Antibody Fv mutations against a PadR family regulator

The target is a bacterial transcriptional regulator of the PadR family: MLHGYRSRKDMPEPKGKKARPEQGKRERYMQPSILLGLYPKPSYGYELIQNIQRFGFVEGQAPPGMIYRHLHQLEGDGLVSSEWDTGAGPAKRMYRLTEEGRQMLALWVEYMERQARNLSAFVEQYRSTRAAGSAEPS

The starting Fv, with its heavy chain (HC) and light chain (LC) each numbered sequentially: VH: QVQLQESGAGLVKPSETLSLTCGVAGGPDNIYIWSWIRQPPGKGLEWIGEILGEPITNYNPSLKSRVTISVDTSKSQFSLKLSSVTAADTAVYYCARSDIDSPPSLAFVYWGQGTLVTVSS VL: DIQMTQSPSILSASVGDRVTITCRASQSVGDWLAWYQQKPGKAPTLVIYDATSLHSGVPSRFSGTESGTEFTLTISSLQPDDFATYYCQQIQSDNYTFGQGTKLEIK

Predicted starting complex, target first:
Amino acid sequence: MLHGYRSRKDMPEPKGKKARPEQGKRERYMQPSILLGLYPKPSYGYELIQNIQRFGFVEGQAPPGMIYRHLHQLEGDGLVSSEWDTGAGPAKRMYRLTEEGRQMLALWVEYMERQARNLSAFVEQYRSTRAAGSAEPS
Amino acid sequence: QVQLQESGAGLVKPSETLSLTCGVAGGPDNIYIWSWIRQPPGKGLEWIGEILGEPITNYNPSLKSRVTISVDTSKSQFSLKLSSVTAADTAVYYCARSDIDSPPSLAFVYWGQGTLVTVSS
Amino acid sequence: DIQMTQSPSILSASVGDRVTITCRASQSVGDWLAWYQQKPGKAPTLVIYDATSLHSGVPSRFSGTESGTEFTLTISSLQPDDFATYYCQQIQSDNYTFGQGTKLEIK
Repeated sequence: MLHGYRSRKDMPEPKGKKARPEQGKRERYMQPSILLGLYPKPSYGYELIQNIQRFGFVEGQAPPGMIYRHLHQLEGDGLVSSEWDTGAGPAKRMYRLTEEGRQMLALWVEYMERQARNLSAFVEQYRSTRAAGSAEPS
Repeated sequence: QVQLQESGAGLVKPSETLSLTCGVAGGPDNIYIWSWIRQPPGKGLEWIGEILGEPITNYNPSLKSRVTISVDTSKSQFSLKLSSVTAADTAVYYCARSDIDSPPSLAFVYWGQGTLVTVSS
Repeated sequence: DIQMTQSPSILSASVGDRVTITCRASQSVGDWLAWYQQKPGKAPTLVIYDATSLHSGVPSRFSGTESGTEFTLTISSLQPDDFATYYCQQIQSDNYTFGQGTKLEIK
């Protein structure tokens, strides 16, 4: 049947001209980080908030409210679902990827692979130019 | 049934560090967001910052360079340090708890009673 | 930062009146908005969360609405216990800002 995901327009695109690189990456990659955090298994929100801190885009400091609000948005978009876990203690929401969420994560991975190649090419261009200038006049 | 109680010095000299502790009693043994909010006399509320656990903190940008919030789970306490205080830091200080996974998420459901801290020579 | 502007600053009303307090956000906050009631000398208490959801234990005469960046708190039939200052708060951004407050005075 038809795929549950949208085309390129559903992915974040850089818009600002003055965004700092580190801050822009965190804002752009928060949602795929959440999706990746849920990929191995369902999680509570607090576990997810703690676990994704290790991913390279959110490493160090991602505010808990930011993560939770994105999680809520992903649920509203149908990429994540939740159910009540009524085990020991107060009821807590358990979050999981939907099929659309898994598809969207795959699209994010393709996008991020392309960005990684573009970044590598840029660095190689700089290094080749600097090496050529050092060895001989061009 | 959770109860929060602020404690600390009520008078702090300019340029020194304001230091408060919030004691937590009761409630389920879960992971929560712990916050500090302040209210200058006769004025509105200002959020200071929050902590979920190390290193997961988030501070009001206007205060960030002077604020440290920490948690001591062994004592069921969390704390606020605000350095280099001035008269503008005179306020009633509240500690508060919010939840992540249970509604109302992120809103401040439980508050301490508040403690006045005066910054004066 | 998202600025929250409340109106009116002071509202005088009689018991039984329908009163409405308005809060406007400087940019979109979705439904990440809460309303608090604060009585003199006391900590705030939560009234409304997620813009329109009534917190447990709050009387049903309280309600909230959302239209774009404009939010309202309505008390359908004012009671003596409702005399207080009311604050809205956005929790959409990472700096949780409050409105300046509305003091509700009973005539």

The structures here are computed, and every binding outcome is inferred from them rather than measured.

What happens when HC Ile56→Tyr, HC Pro103→Phe and LC Tyr96→Gln enter the starting design, our reference? The predicted loss is large, and the mutations are dropped. In the reference, HC Ile56 rests against target Ile49, Gln50, Gln53 and Pro64, HC Pro103 meets target Trp84, and LC Tyr96 grazes target Gly65 and Arg69. The new design cannot be placed reliably, so no single mutation can be blamed.

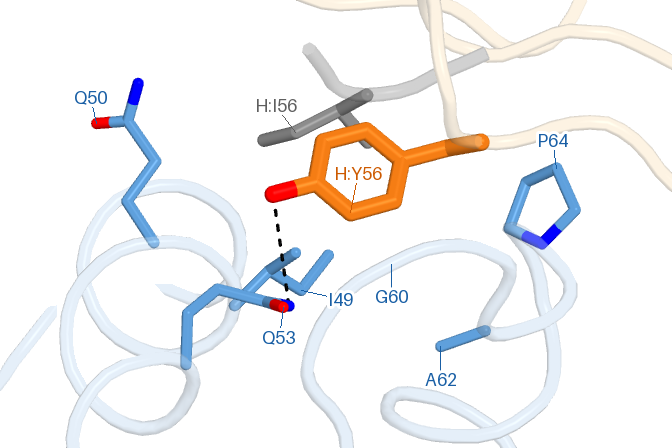
HC Ile56→Tyr near target Ile49, Gln50, Gln53 and Pro64, with the old side chain gray, the new one orange and target residues blue. The close-ups each come from a single predicted structure, whose polar contacts are dashed; the text goes by what most predictions agree on, which may be fewer bonds.

How does HC Pro55→Ser fare? It brings a predicted gain, and this design becomes the reference. Proline only brushes target Gln61, whereas serine forms a backbone hydrogen bond to it, and HC Asp101 adds contact with target Tyr44. A small residue free of proline's ring probably lets the backbone settle into that bond.

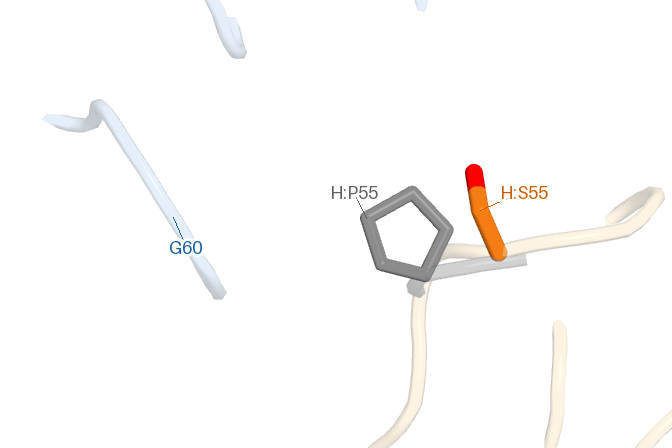
HC Pro55→Ser beside target Gly60.

What does HC Ile56→Phe do? The modelled interaction gets weaker, so isoleucine stays. Phenylalanine still touches target Gln50 and Gln53 but gives up Ile49 and Pro64. HC Ile100 also parts from target Tyr46, and HC Asp101 from target Tyr44. A branched aliphatic side chain seems to fit this nonpolar patch better than a flat ring.

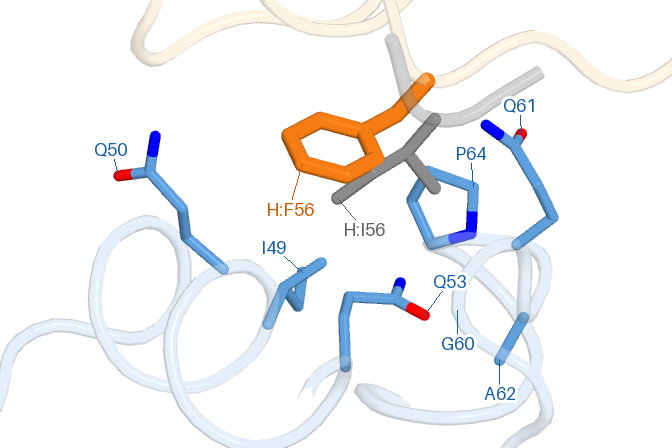
HC Ile56→Phe among target Ile49, Gln50, Gln53 and Pro64.

What follows from pairing HC Asn58→Arg with HC Asp101→Thr? A large predicted loss leaves the reference in place. HC Asn58 lies against target Pro63, while HC Asp101 hydrogen-bonds to the backbone of target Gly45 and Tyr46. Threonine may be a poor substitute for that carboxylate, but the new complex is too uncertain to show a cause.

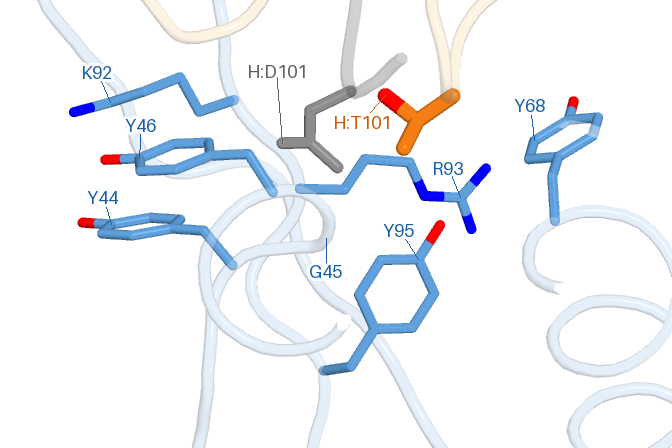
HC Asp101→Thr with target Gly45, Tyr46, Lys92 and Arg93.

How does the design respond to HC Pro103→Arg? Predicted binding is about the same, and proline is retained. Contact with target Trp84 gives way to a positive charge near target Arg93, and HC Ile100 leaves target Tyr46. These changes look unfavorable, so the contacts do not explain the tolerance.

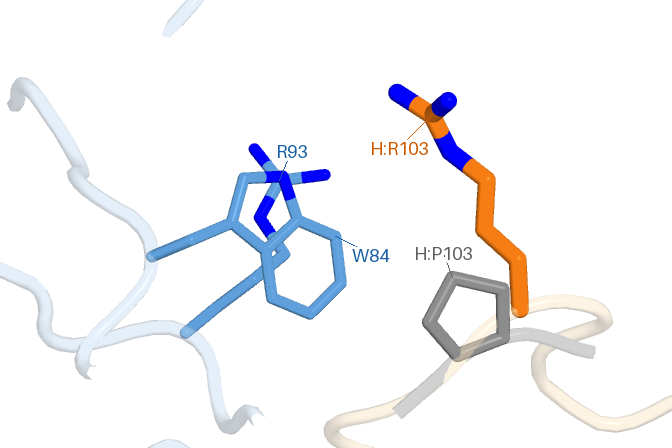
HC Pro103→Arg near target Trp84 and Arg93.

What comes of combining HC Ile100→Val, HC Ser105→Pro and LC Ile91→Met? The modelled interaction gets stronger, and all three carry forward. HC Val100 covers target Gly45, Tyr46, Ile49 and Tyr68 just as isoleucine does. HC Pro105 stays against target Tyr68 without serine's hydrogen bond, and LC Met91 keeps the backbone bond to target Arg69. Proline might stiffen the loop, but the contacts neither explain the gain nor single out a mutation.

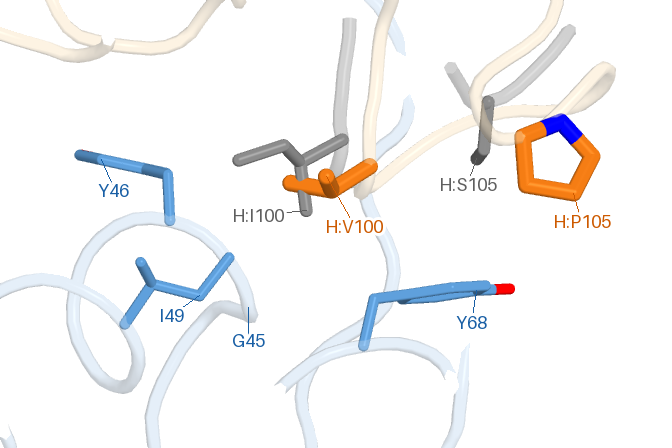
HC Ile100→Val and HC Ser105→Pro with target Gly45, Tyr46, Ile49 and Tyr68.

Where do HC Asp29→Ile and LC Met91→Tyr lead? They give a predicted gain, and both join the reference. Neither residue at HC position 29 steadily touches the target, and LC Tyr91 preserves the backbone bond to target Arg69. LC Asp94 is no longer close to target Glu27, which may ease repulsion, though neither mutation can take sole credit.

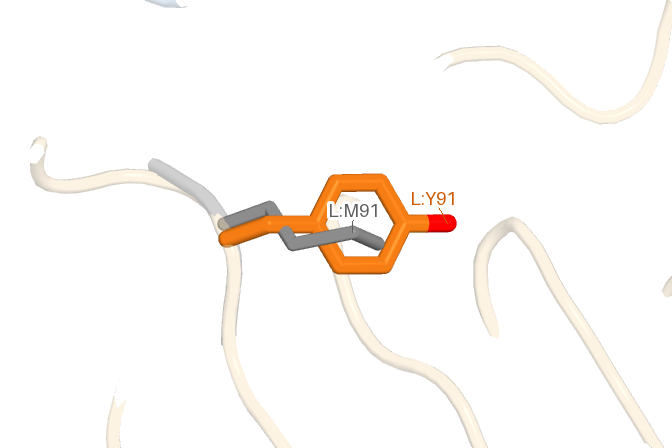
LC Met91→Tyr, with no target residue near enough to draw.

What is the effect of HC Asp101→Ile with HC Pro105→Ile? The modelled interaction gets much weaker, and neither is kept. HC Ile101 still touches target Lys92 but lacks aspartate's hydrogen bonds to the target backbone at Gly45, Tyr46 and Arg93. HC Ile105 comes away from target Tyr68, and HC Val100 from target Gly45. The missing carboxylate is a likely contributor, since a hydrocarbon side chain cannot accept hydrogen bonds.

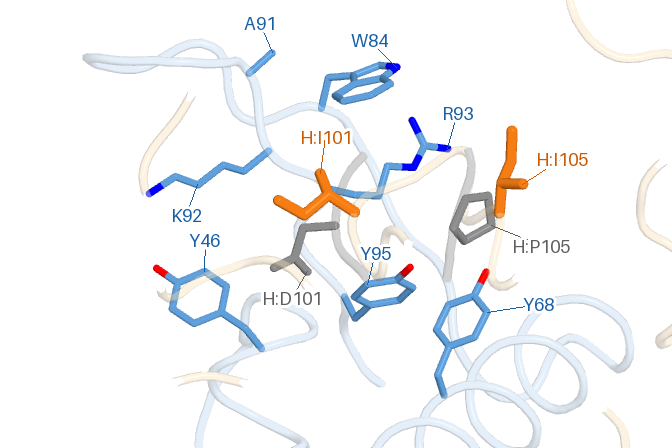
HC Asp101→Ile and HC Pro105→Ile near target Tyr46, Tyr68, Lys92 and Arg93.

How do HC Asn58→Gln, HC Asp101→Lys and LC Ser93→Trp perform together? The reference stands, as the predicted loss is large. No dependable structure shows what becomes of the HC Asn58 contact with target Pro63, or of the light touch of LC Ser93 on target Arg69. Lysine would replace the hydrogen-bonding HC Asp101 with a positive charge beside target Lys92, a plausible but unproven cause.

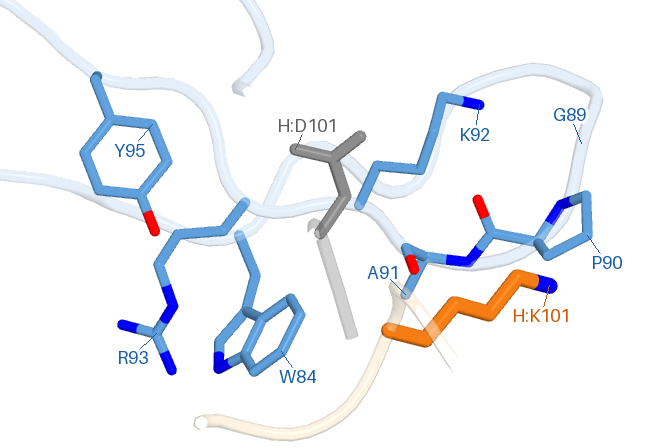
HC Asp101→Lys, overlaid on the reference pose, near target Trp84, Lys92 and Arg93.

What about HC Ser102→Val with HC Leu106→Trp? This pair gives a predicted loss and is set aside. Valine trades serine's hydrogen bond to the target Ala91 backbone for contact with target Pro90. Tryptophan adds target Pro64 to leucine's partners, Gly65 and Tyr68. Although HC Leu52 gains target Gln50, HC Ile33 loses target Pro64, HC Val100 loses target Ile49, and LC Trp32 loses target His72. The larger ring may be displacing its neighbors.

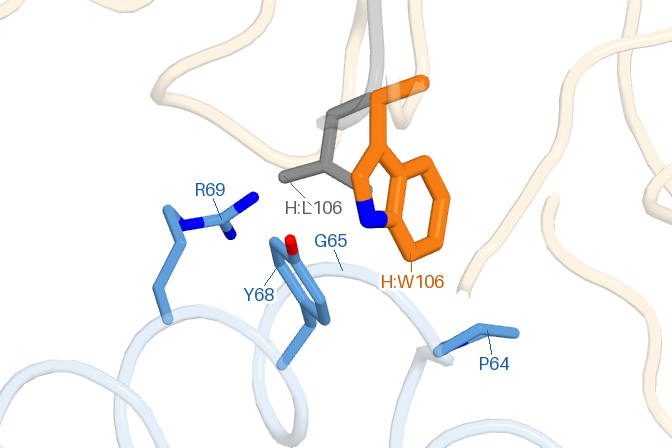
HC Leu106→Trp with target Pro64, Gly65, Tyr68 and Arg69.

How does a design with HC Leu52→Thr and HC Ile56→Tyr compare? Its modelled interaction is far weaker, so the reference holds. Both original residues press against target Ile49 and Pro64, but threonine only skims the surface and tyrosine lies against target Gln50, Gln53 and Gly60. HC Ser55 and Thr57 lose their backbone bonds to target Gln61. New hydrogen bonds from HC Gly53 and Glu54 to target Tyr46 apparently cannot compensate.

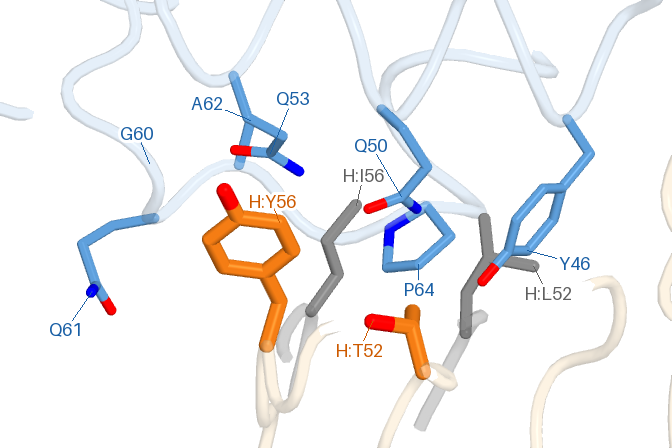
HC Ile56→Tyr and HC Leu52→Thr near target Tyr46, Gln50, Gln53 and Pro64.

What do HC Pro103→Leu and LC Asp94→Leu produce? The result is a predicted loss, and both are discarded. HC Leu103 still meets target Trp84, LC Leu94 still meets target Pro63 and Met66, and HC Thr57 gains a hydrogen bond to target Gln61. However, aspartate's salt bridge with target Arg69 and its hydrogen bond to the target Met66 backbone disappear, which is probably the main cost.

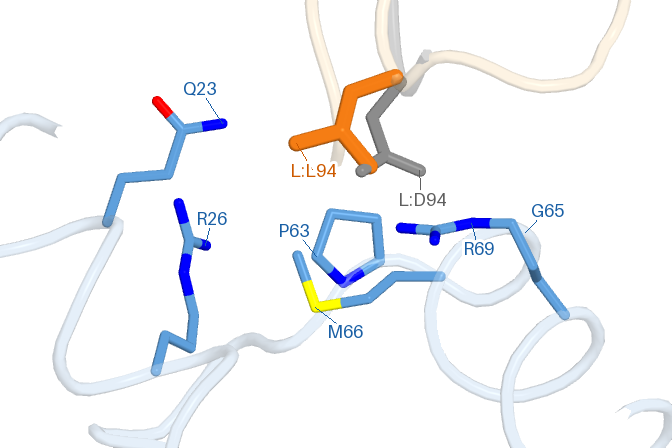
LC Asp94→Leu among target Pro63, Met66 and Arg69.

How does HC Ile33→Met turn out? It weakens the modelled interaction and is not kept. Either side chain reaches target Pro64. Elsewhere, HC Asp99 gains a salt bridge with target Lys92, while LC Asp94 no longer nestles against target Met66. These mixed changes offer no clear explanation, though flexible methionine may be costlier to hold in place.

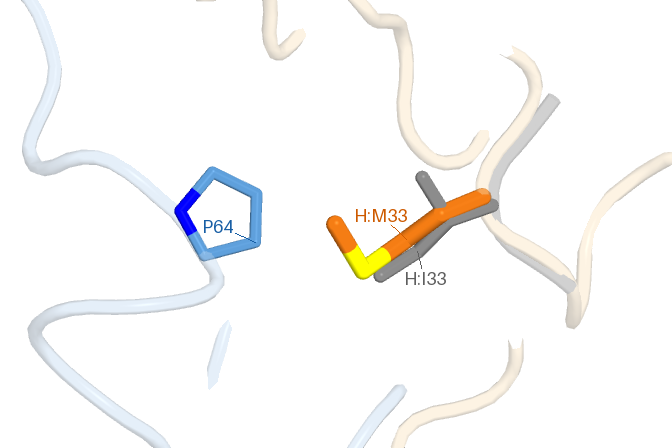
HC Ile33→Met beside target Pro64.

What results from HC Pro105→Gly? Predicted binding hardly changes, and the reference keeps proline. Glycine retains only a glancing contact with target Tyr68, while HC Asp99 forms a salt bridge with target Lys92. Either proline's contact with the tyrosine contributes little, or the bridge offsets its loss.

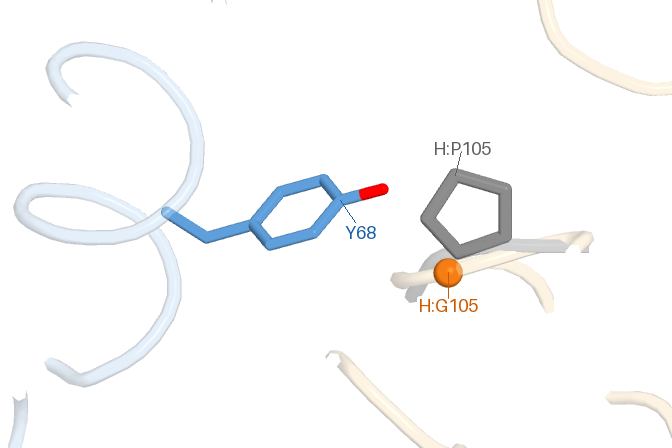
HC Pro105→Gly beside target Tyr68.

What happens with HC Asn30→Asp, HC Tyr32→Ile and HC Leu52→Met? Together they give a predicted loss, leaving the reference unchanged. HC position 30 gains a backbone bond to target Gln50, and HC position 32 loses its faint touch on target Pro90. Methionine keeps target Ile49 and Pro64 and adds Tyr46, but HC Ile56 slips off target Ile49. That shift may matter, although the mutations' effects cannot be separated.

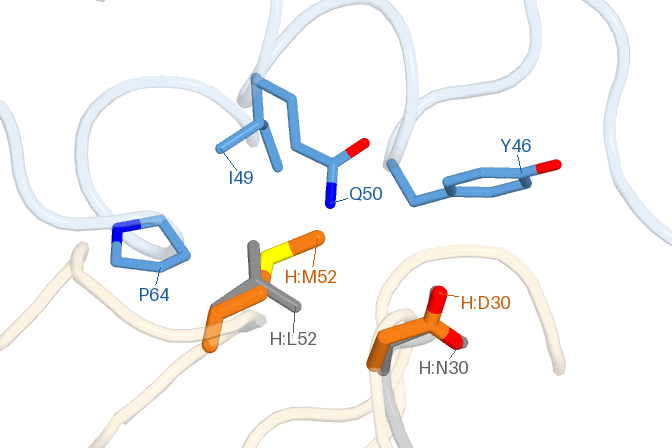
HC Leu52→Met and HC Asn30→Asp, with the old binder overlaid on the new pose, near target Tyr46, Ile49, Gln50 and Pro64.

How do HC Asn30→Met and HC Ser55→Thr fare? The modelled interaction stays roughly level, and neither carries forward. Methionine, like asparagine, only grazes target Tyr46 and Gln50. Threonine preserves serine's backbone bond to target Gln61, suggesting that either small polar residue serves here.

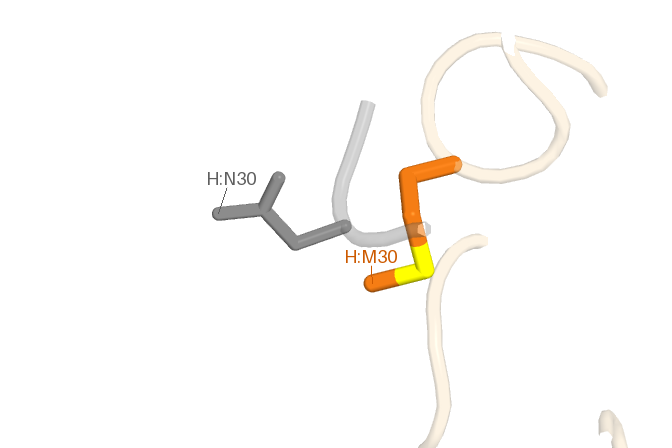
HC Asn30→Met, with no target residue near enough to draw.

What comes of HC Leu52→Tyr, HC Ser55→Phe and LC Tyr96→Gln? They bring a large predicted loss and are dropped. HC Tyr52 keeps leucine's partners, adds target Tyr46 and Gln50, and bonds to the target Tyr46 backbone, while HC Asn30 gains a backbone bond to target Gln50. Yet HC Ile56 loses target Ile49, Gln50 and Pro64, HC Phe55 lacks the bond to target Gln61, and LC Gln96 makes no lasting contact. The added bulk may push the HC Ile56 loop out of position.

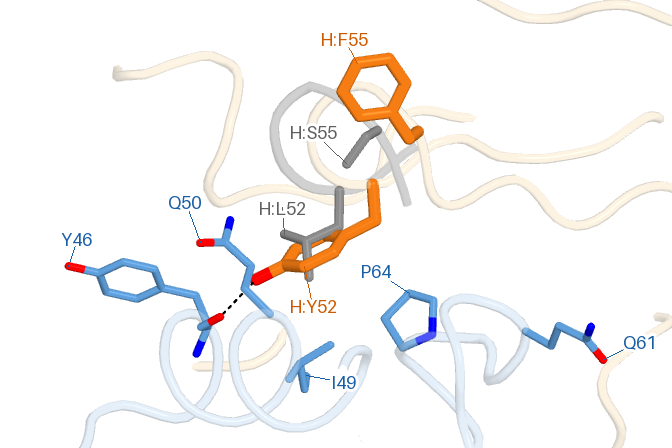
HC Leu52→Tyr and HC Ser55→Phe with target Tyr46, Ile49, Gln50, Gln61 and Pro64.

The best design overall shows a large predicted gain over the start and carries HC Asp29→Ile, Pro55→Ser, Ile100→Val and Ser105→Pro, plus LC Ile91→Tyr: VH: QVQLQESGAGLVKPSETLSLTCGVAGGPINIYIWSWIRQPPGKGLEWIGEILGESITNYNPSLKSRVTISVDTSKSQFSLKLSSVTAADTAVYYCARSDVDSPPPLAFVYWGQGTLVTVSS VL: DIQMTQSPSILSASVGDRVTITCRASQSVGDWLAWYQQKPGKAPTLVIYDATSLHSGVPSRFSGTESGTEFTLTISSLQPDDFATYYCQQYQSDNYTFGQGTKLEIK

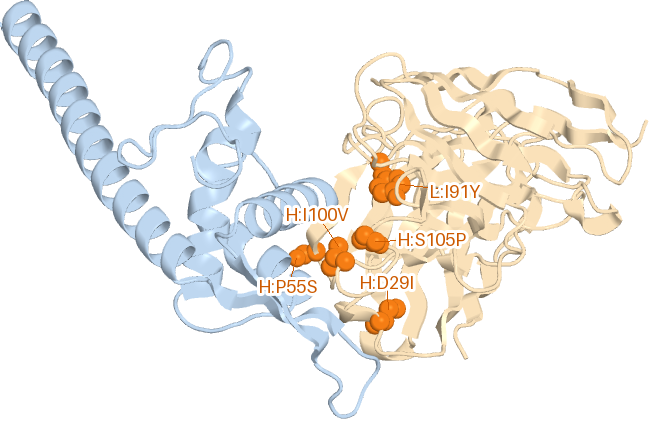
The whole final complex, with the target pale blue, the binder pale orange and side chains that differ from the start as orange spheres.

Against this target, the predictions favor branched aliphatic residues around target Ile49 and Pro64, supplied by HC Ile33, Leu52, Ile56 and Val100, with HC Leu106 and LC Trp32 against target Tyr68. They also favor keeping HC Asp101 at the backbone of target Gly45 and Tyr46, and LC Asp94 beside target Arg69, although that evidence comes from combined mutations. A small polar residue suits HC position 55, whose backbone bonds to target Gln61, while HC positions 30, 103 and 105 tolerate some change.

The predictions disfavor an aromatic ring at HC position 56 and methionine at HC position 33. Less directly, they warn against replacing either aspartate or adding bulky rings at HC positions 52, 55 and 106, where extra size may cost neighboring residues their contacts.